Target: PAS domain-containing protein from Rhodospirillales (the sequence shown may be one domain of it)
Target sequence: MSALGMQSSILVGGFQYWDSRRKGRQFPARGDLDPLIDIPRLVPHIILIDVRHDPLDFRFRLIGSAVRRNLARDYVGHWFSEFPNYSASSNIWPRHCAVAESGRPMLQRPTYVGPNKDFIYVENILLPLSVDNPGWSMQMMFLEFISKRH
Starting binder, a 94-residue minibinder: MEELEEAVEFIRDFLKTAREFYRAEIVDPEDQFRRFIRRLREILEGYPDEFKEMLRRVERRFLRNRGDFEDFLEILERLLERFEEALERERRRR

Predicted structure:
């Protein structure tokens, strides 16, 4: 288990992949990652997020199939500021800001909101990435839906 | 037979998410195809050379024709079908 306290093998695998691509830097560039080739079994569990730094906002770029089918709606292409549950008034927004500002991974366990009655919360690891586009960065999330204990 | 099963799983897993991934990401289809074929040949390292040679021919044709992502995915669907048929033949011999 990492120092972050991750319990999910999906998150551990995702963090280890991200960490292996850092090559001594604080975080890897998006171009250092090739998830479909390197970690195809984990790709369904990924969310990619564009970060625009000025003004700060976050846009859903890609939502893996295992994640998408358990969300209340299709968020791809939409900004966090468009939705009350992701906007600056939410408890989600400060966590994404903290990763953008610190450049350090963050483990989260938000309450589950979605159609599947079996799930109670989500465990996710939020990982910063650089991009070759001034004023922008990216965040990669590995995510597992956690069900009620038997 | 383990190698063939692993190759089938690799192609299946890739195909499940590839369209959505490539819609969201700008990637070079020729570079991605080369990486995909290299990985597949690595999976099949201990398997008969006929599949590895077929993969080399498929790769050369794709690159010569400057294939796009739709061409890439069509090739993978055909490869999957051929590998699944080969796997079924191996299972019947058992």
């Amino acid at each position: 288990m990492s120092a972050l306290g991750m319990q999910s093998s999906i998150l551990v695998g995702g963090f280890q992949y991200w960490d292996s691509r850092r090559k001594g830097r604080q975080f890897p560039a998006r171009g250092d990652l090739d998830p479909l080739i390197d970690i195809p079994r984990l790709v369904p569990h990924i969310i990619l997020i564009d970060v625009r730094h000025d003004p700060l906002d976050f846009r859903f770029r890609l939502i893996g199939s295992a994640v998408r089918r358990n969300l209340a709606r299709d968020y791809v292409g939409h900004w966090f500021s468009e939705f009350p549950n992701y906007s600056a008034s939410s408890n989600i927004w400060p966590r994404h800001c903290a990763v953008a500002e610190s450049g350090r991974p963050m483990l989260q366990r938000p309450t589950y909101v979605g159609p599947n009655k079996d799930f109670i919360y989500v465990e996710n690891i939020l990982l910063p990435l650089s991009v070759d586009n001034p004023g922008w960065s990216m965040q990669m999330m590995f995510l597992e839906f956690i069900s009620k204990r038997h | 037979m383990e190698e063939l099963e692993e190759a089938v799983e690799f192609i299946r897993d890739f195909l499940k998410t590839a369209r959505e991934f490539y819609r969201a990401e700008i990637v070079d289809p020729e570079d991605q195809f080369r990486r995909f074929i290299r990985r597949l040949r690595e999976i099949l390292e201990g398997y008969p050379d006929e599949f590895k040679e077929m993969l080399r021919r498929v790769e050369r044709r794709f690159l010569r024709n400057r294939g796009d992502f739709e061409d890439f995915l069509e090739i993978l669907e055909r490869l999957l079908e051929r590998f699944e048929e080969a796997l079924e033949r191996e299972r019947r011999r058992r």

Every structure described here was a computed model, and every change in binding was likewise a prediction, not a measurement.

## Trial 1: F14→I / E20→P

After F14→I / E20→P, the binder was predicted to hold on to the target about as tightly as the incumbent, here the starting design, which stayed in place. Both positions are in the binder's first helix. F14 had rested against the target's L36 and I37; I14 kept only L36. E20 had formed a salt bridge with the target's R68, and P20 lost it, coming only marginally near L62. The binder's F36 also lost its contact with I37. Isoleucine is still greasy, which probably suited L36, but the contacts alone don't explain why the other losses cost so little.

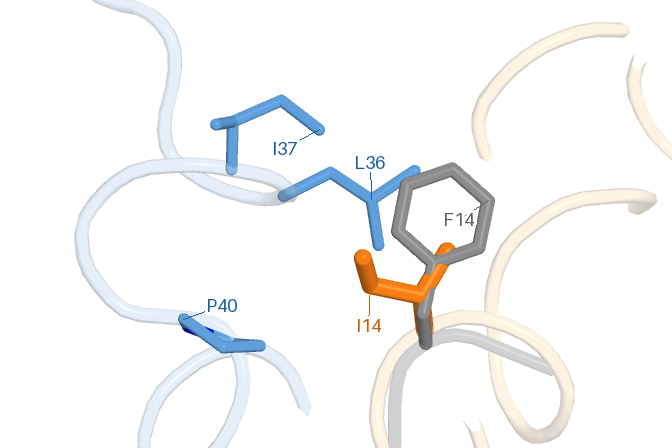
F14→I beside the target's L36, I37 and P40, with the old side chain in gray, the new one in orange and the target's residues in blue. Each close-up shows one of several predicted models, with close polar atoms joined by dashes; the text follows the consensus of the predictions, so the two can differ.

## Trial 2: F14→E / R35→E

With F14→E / R35→E, the predicted hold of the binder on the target loosened greatly, and the incumbent was kept. F14 had covered the target's L36 and I37 from helix 1, while R35, in helix 2, had lain against D34 and paired with its charge. The mutant gave no binding pose that could be trusted, so its new contacts can't be read. A likely factor is charge: E35 would put a negative side chain near the negative D34. The mutations came together, though, so their shares in the loss can't be separated.

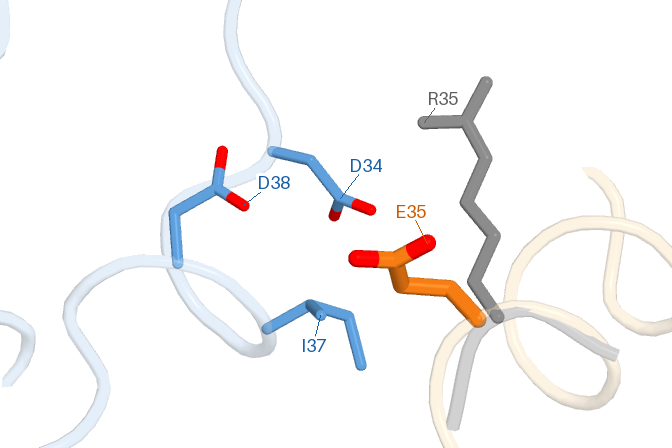
R35→E, laid onto the earlier design's pose, near the target's D34, I37 and D38.

## Trial 3: T17→S

As far as binding the target goes, T17→S was predicted to be strongly beneficial, and the mutant became the new incumbent. T17, in the middle of helix 1, had touched the target's V43 and P44. S17 kept V43 but gave up P44, while the neighboring F21 gained a contact with V43. The smaller serine may have let the helix settle closer to V43. That is only an inference, and these modest changes in contact don't fully account for so large a predicted gain.

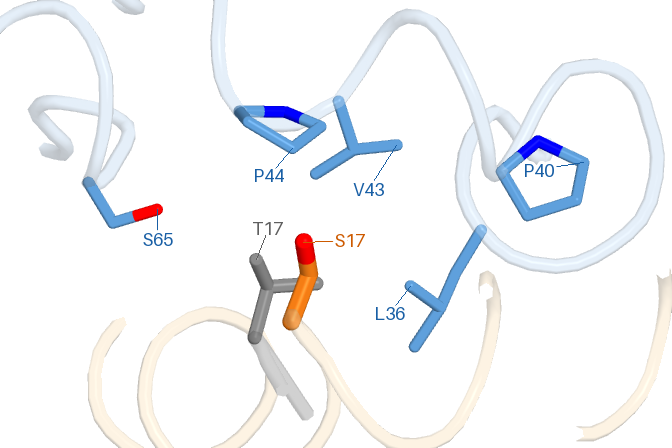
T17→S beside the target's L36, P40, V43, P44 and S65.

## Trial 4: F14→D

Here is the call for F14→D: predicted binding was far down, and the S17 design remained the incumbent. F14 had been in contact with the target's L36 and I37. D14 left both and formed a salt bridge with the target's R30 instead, in a model where the binder sat differently on the target. An acid is a poor match for greasy L36 and I37, which probably explains why the new salt bridge didn't make up for what was lost. F14→D was the only mutation here, so the loss can be traced to it.

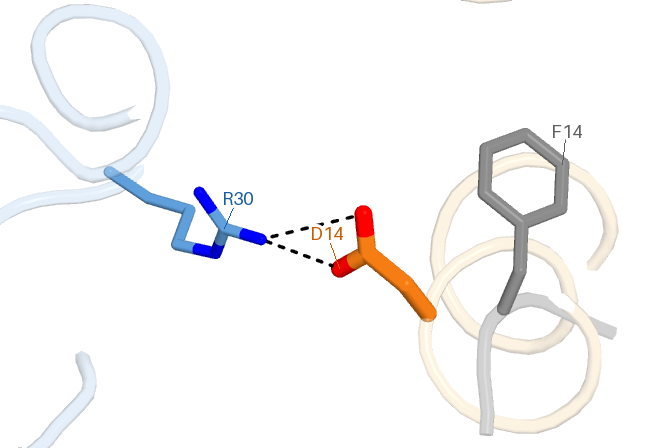
F14→D near the target's R30, with the old binder laid onto the new pose.

## Trial 5: R35→S / F36→I

After R35→S / F36→I, the binder was predicted to hold on to the target more loosely than the incumbent did, and the mutant was dropped. These neighbors are in helix 2. R35 had paired with the target's D34 and also leaned on I37; S35 kept I37 but lost the salt bridge. At the next position, I36 kept the contact with I37 that F36 had made. The uncharged serine's inability to pair with D34 is the likeliest reason for the loss, although the two mutations weren't tested apart.

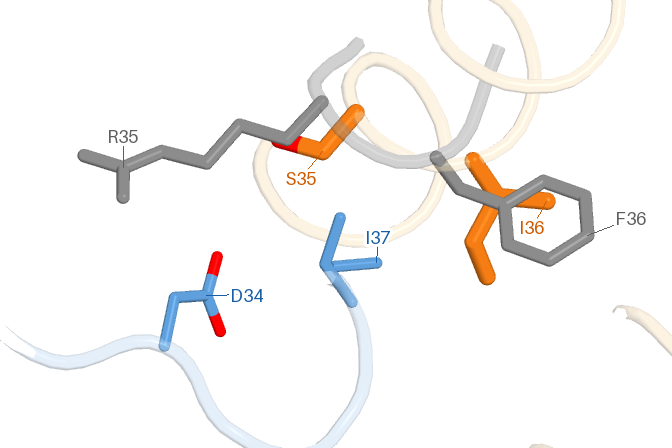
R35→S / F36→I facing the target's D34 and I37.

## Trial 6: F21→W

With F21→W, the predicted hold of the binder on the target was essentially unchanged, so the incumbent stayed. F21, near the end of helix 1, had sat among the target's P35, L36, V43 and L62. The larger W21 kept all four and reached I46 and L48 as well. Around it, K16 gained P44, and the backbones of E25 and I26 formed hydrogen bonds to R61 and R30. Against that, Y22 lost L36, A24 lost its packing against R61, and E25 lost its salt bridge with R30. The gains and losses may simply have balanced out.

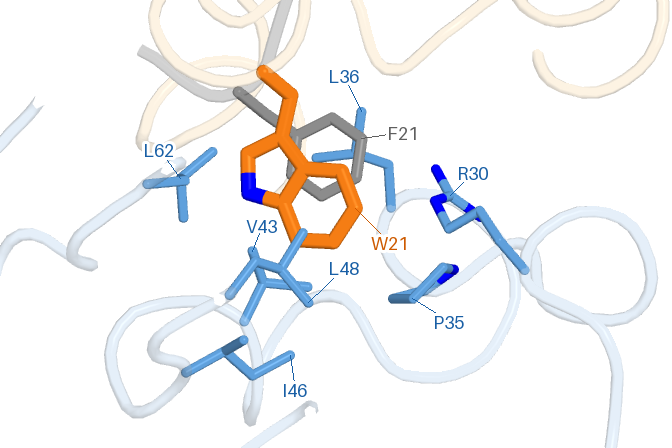
F21→W among the target's R30, P35, L36, V43, I46, L48 and L62.

## Trial 7: F21→W / I26→L

As far as binding the target goes, F21→W / I26→L was predicted to be beneficial, and the mutant replaced the incumbent. W21 kept F21's contacts with the target's P35, L36, V43 and L62 and added L48. I26, in the loop after helix 1, had made no steady contact in the incumbent. L26 nestled against L48, R61 and L62, and its backbone hydrogen-bonded to R30. A18 and Q32 both gained L36, and E25 gained a backbone hydrogen bond to R61, while Y22 lost L36 and A24 lost its packing against R61 and L62.

F21→W had been neutral alone, so the gain probably depended on I26→L, whose greasy side chain suits L48 and L62. I26→L was never tried by itself, so the two may also have needed each other.

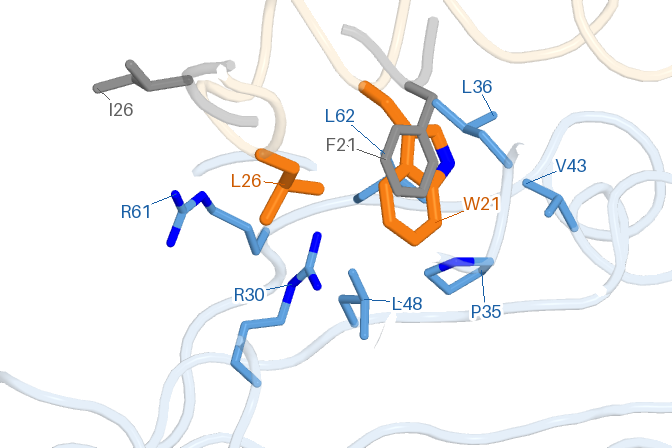
F21→W / I26→L with the target's R30, P35, L36, V43, L48, R61 and L62.

## Trial 8: E9→D

Here is the call for E9→D: predicted binding was flat, and the incumbent was unchanged. E9, near the start of helix 1, held a salt bridge with the target's R41. D9 is one carbon shorter but carries the same negative charge, and it kept that salt bridge. The preserved charge pairing is the probable reason that nothing moved.

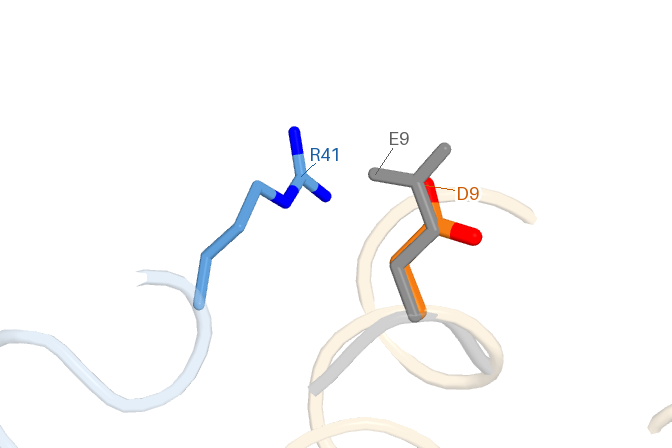
E9→D beside the target's R41.

## Trial 9: F14→W / Q32→T

After F14→W / Q32→T, the binder was predicted to hold on to the target more loosely than the incumbent did, and it wasn't carried forward. W14 kept F14's contact with the target's L36 but lost I37. In helix 2, Q32 had hydrogen-bonded to D34 and rested on L36; T32 lost both and came only marginally near I37. A18 also came away from L36. The shorter threonine probably couldn't reach as far as glutamine, but the bulkier W14 may have contributed too, and this pair doesn't separate them.

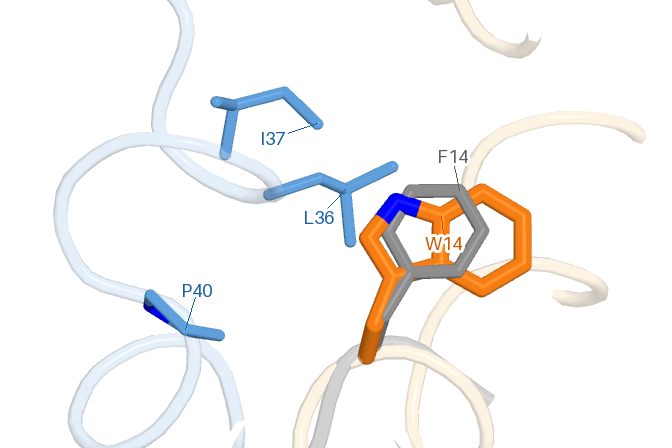
F14→W near the target's L36, I37 and P40.

## Trial 10: A18→L

With A18→L, the predicted hold of the binder on the target was about the same, and the incumbent stayed. A18, in helix 1, had made a small contact with the target's L36. Despite its greater size, L18 had only a marginal touch there. Elsewhere, A24 gained L62 and F36 lost I37. The added bulk seems to have found no useful pocket at this position.

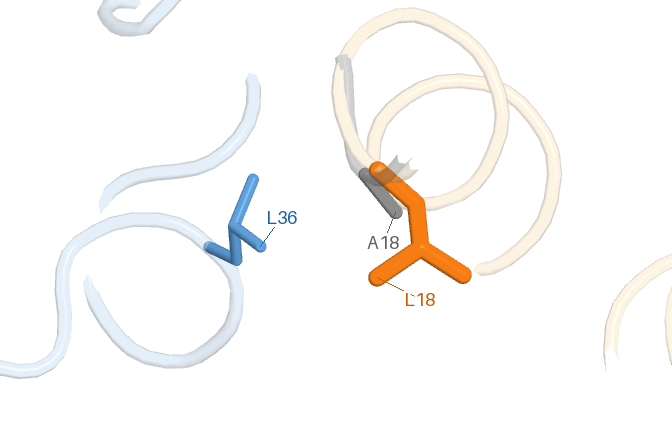
A18→L beside the target's L36.

## Trial 11: A18→L / E20→R

As far as binding the target goes, A18→L / E20→R was predicted to be neutral, and the incumbent was retained. L18 again had only a marginal contact with the target's L36. E20 had paired with R68; the positive R20 couldn't do so and lay against G64 and S65 instead. A24 gained packing against R61 and L62, while Q32 lost L36 and F36 lost I37. The new contacts of R20 may have offset the missing salt bridge, which in this setting looked dispensable.

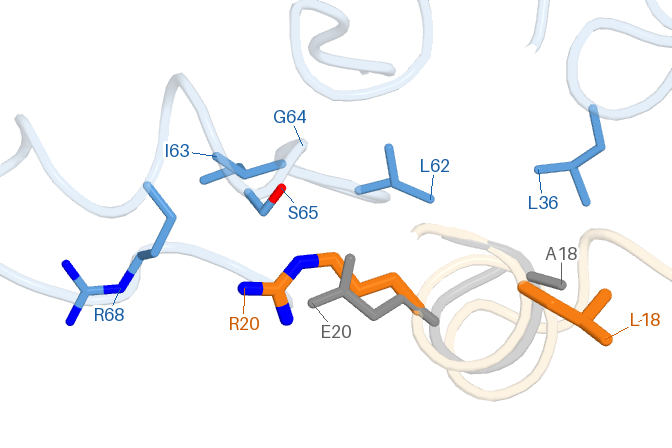
E20→R / A18→L with the target's L36, L62, I63, G64, S65 and R68.

## Trial 12: F14→V

Here is the call for F14→V: predicted binding was flat, and F14 stayed in the incumbent. V14 kept the target's L36, lost I37 and gained P40. A24 gained L62 and Q32 gained I37, while A18 and W21 both lost L36 and the backbone hydrogen bond from L26 to R30 disappeared. Valine is smaller than phenylalanine but just as greasy in character, which probably let it stay acceptable against L36 and P40. An aromatic ring therefore didn't look essential here.

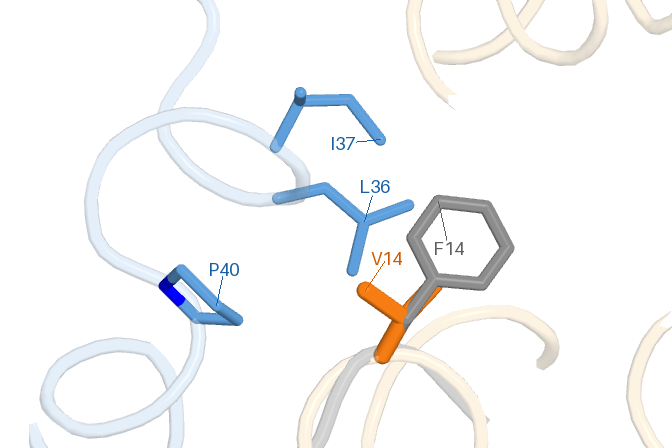
F14→V facing the target's L36, I37 and P40.

## Trial 13: K16→Y

After K16→Y, the binder was predicted to hold on to the target about as tightly as the incumbent, which was kept. K16, in helix 1, had rested on the target's P44. Y16 kept that contact and added S65, including a hydrogen bond to it, while Q32 lost L36. The extra contacts brought no predicted benefit, and the model doesn't clearly show why.

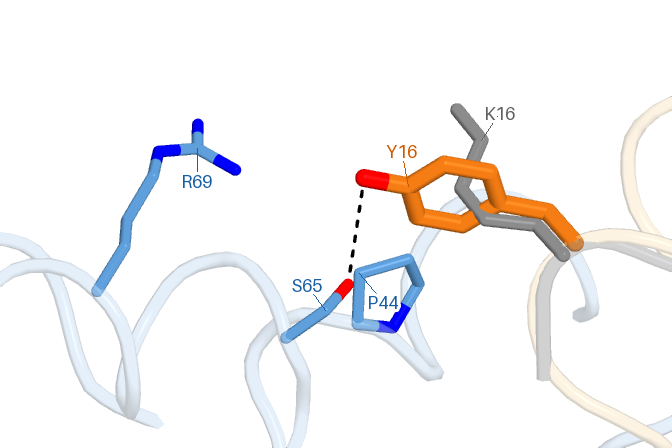
K16→Y near the target's P44, S65 and R69.

## Trial 14: R39→K

With R39→K, the predicted hold of the binder on the target was unchanged, and so was the incumbent. R39, in helix 2, had lain against the target's I37, and K39 did the same. Both side chains are long and positively charged, so the swap probably altered little that mattered.

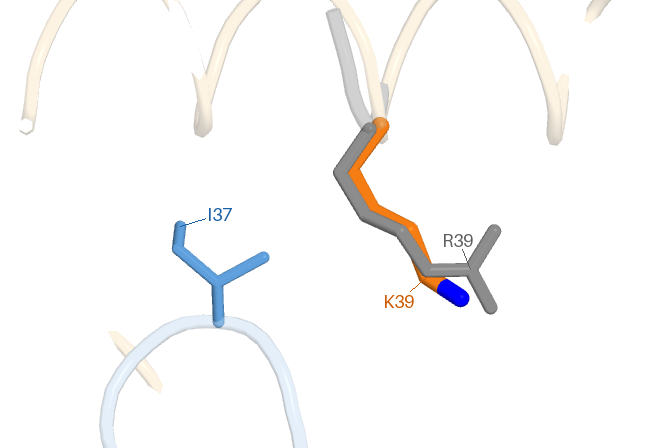
R39→K beside the target's I37.

## Trial 15: V27→I / K52→V

As far as binding the target goes, V27→I / K52→V was predicted to be neutral, and the incumbent held its place. V27, in the loop after helix 1, had been only marginally near the target's L36; the slightly larger I27 made a fuller contact. K52, in helix 3, had no steady contact with the target, and neither did V52. A24 gained L62 while A18 lost L36. The extra contact at I27 may have been offset by the one lost at A18.

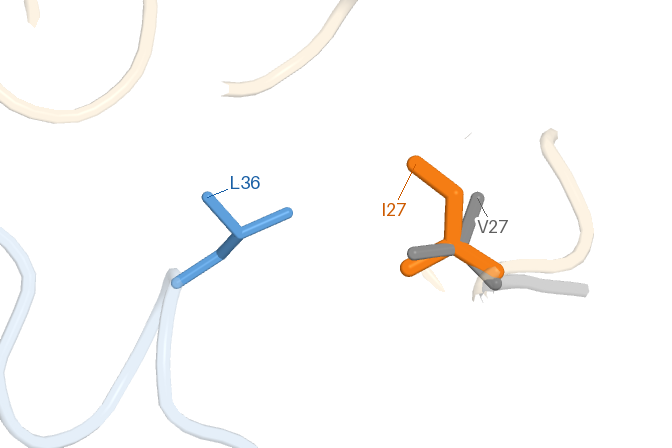
V27→I beside the target's L36.

## Trial 16: L26→E / R35→W

Here is the call for L26→E / R35→W: predicted binding was far down, and the incumbent stayed. L26 had lain against the target's L48, R61 and L62, with a backbone hydrogen bond to R30; E26 kept none of this. W35 lost the salt bridge that R35 had made with D34 and was only marginally near I37. Y22 regained L36, A24 gained L62 and E25 regained its salt bridge with R30, but F10 lost I37, A18 lost L36 and E25 lost its backbone hydrogen bond to R61. Charged E26 was probably a poor match for L48 and L62, though the share of each mutation is unknown.

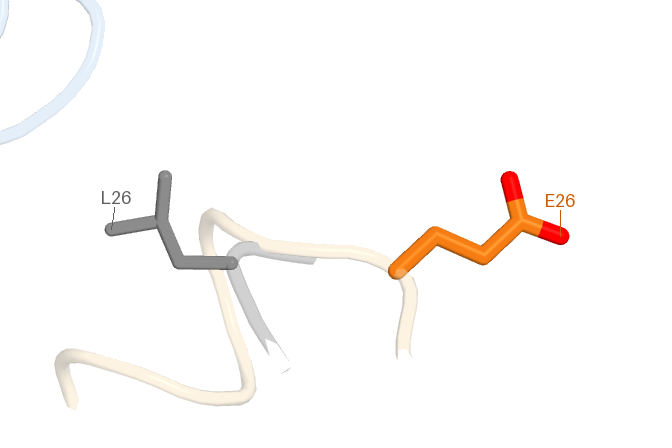
L26→E, with the old binder laid onto the new pose and no target residue close enough to be drawn.

## Trial 17: E20→R / Q32→L

After E20→R / Q32→L, the binder was predicted to hold on to the target far more loosely than the incumbent did, and the mutant was set aside. E20 had paired with the target's R68, and Q32 had hydrogen-bonded to D34 while touching L36. No reliable pose came out for the mutant, so the replacements' contacts are unknown. E20→R had been tolerated alongside A18→L, which makes Q32→L the likelier source of trouble: leucine can't hydrogen-bond to D34 through its side chain. A combined effect remains possible.

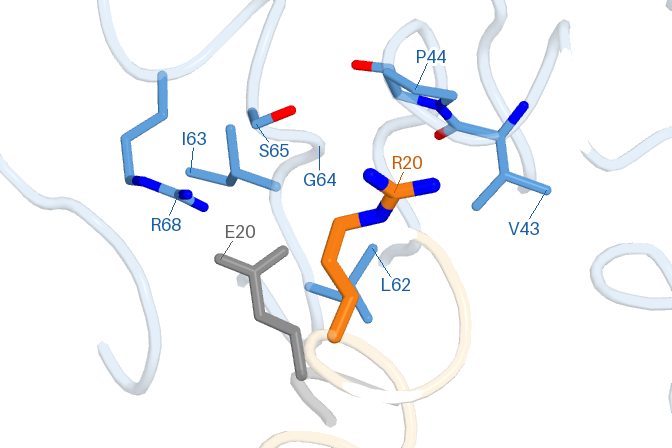
E20→R, laid onto the earlier design's pose, near the target's V43, P44, L62, I63, G64, S65 and R68.

## Trial 18: F14→P / Q32→M

With F14→P / Q32→M, the predicted hold of the binder on the target loosened greatly, and the incumbent was kept. F14 had covered the target's L36 and I37, and Q32 had held D34 and touched L36. Once more the model settled on no dependable pose, so the new contacts can't be described. Methionine lacks glutamine's amide for bonding to D34, which may have contributed, but the pair doesn't show which mutation did the damage.

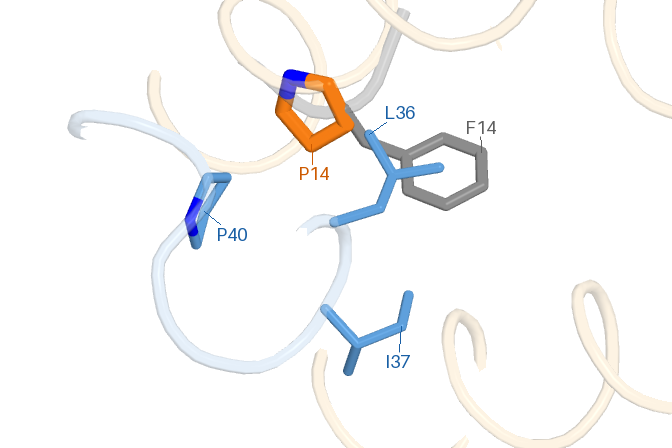
F14→P near the target's L36, I37 and P40.

## Final design

The best design overall was the incumbent left standing after the last trial: the starting binder with T17→S, F21→W and I26→L. It was predicted to bind far more tightly than the start.

Final binder: MEELEEAVEFIRDFLKSAREWYRAELVDPEDQFRRFIRRLREILEGYPDEFKEMLRRVERRFLRNRGDFEDFLEILERLLERFEEALERERRRR

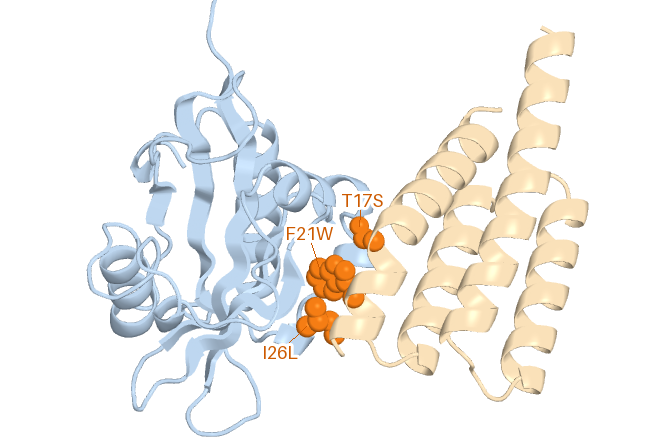
The whole final complex, with the target in pale blue, the binder in pale orange and the side chains that differ from the start as orange spheres.

## What this target wants from a binder

The predictions favor a greasy first helix laid along the target's L36, I37, P40 and V43. Position 14 should stay hydrophobic: valine was tolerated alone and isoleucine in a pair, while aspartate alone was strongly unfavorable. Tryptophan and proline appeared only in losing pairs, so they are doubtful. Position 17 favors small serine, the clearest single improvement. At 21, a large aromatic suits the pocket of P35, L36, V43 and L62; tryptophan was no better than phenylalanine until leucine joined it at 26. That leucine faces L48 and L62, where a charged side chain looks risky.

Helix 2 should answer the negative D34. The predictions favor keeping arginine at 35 and glutamine at 32, since every mutant that replaced either one lost ground, though always with a second mutation. An acid at 35 is especially hard to justify beside D34.

Other positions gave more freedom. An acid at 9 kept its pairing with R41, and either long positive side chain served at 39. Position 16 accepted lysine or tyrosine, and extra bulk at 18 brought nothing. The salt bridge from E20 to R68 looked expendable in some pairs, but it was never tested alone.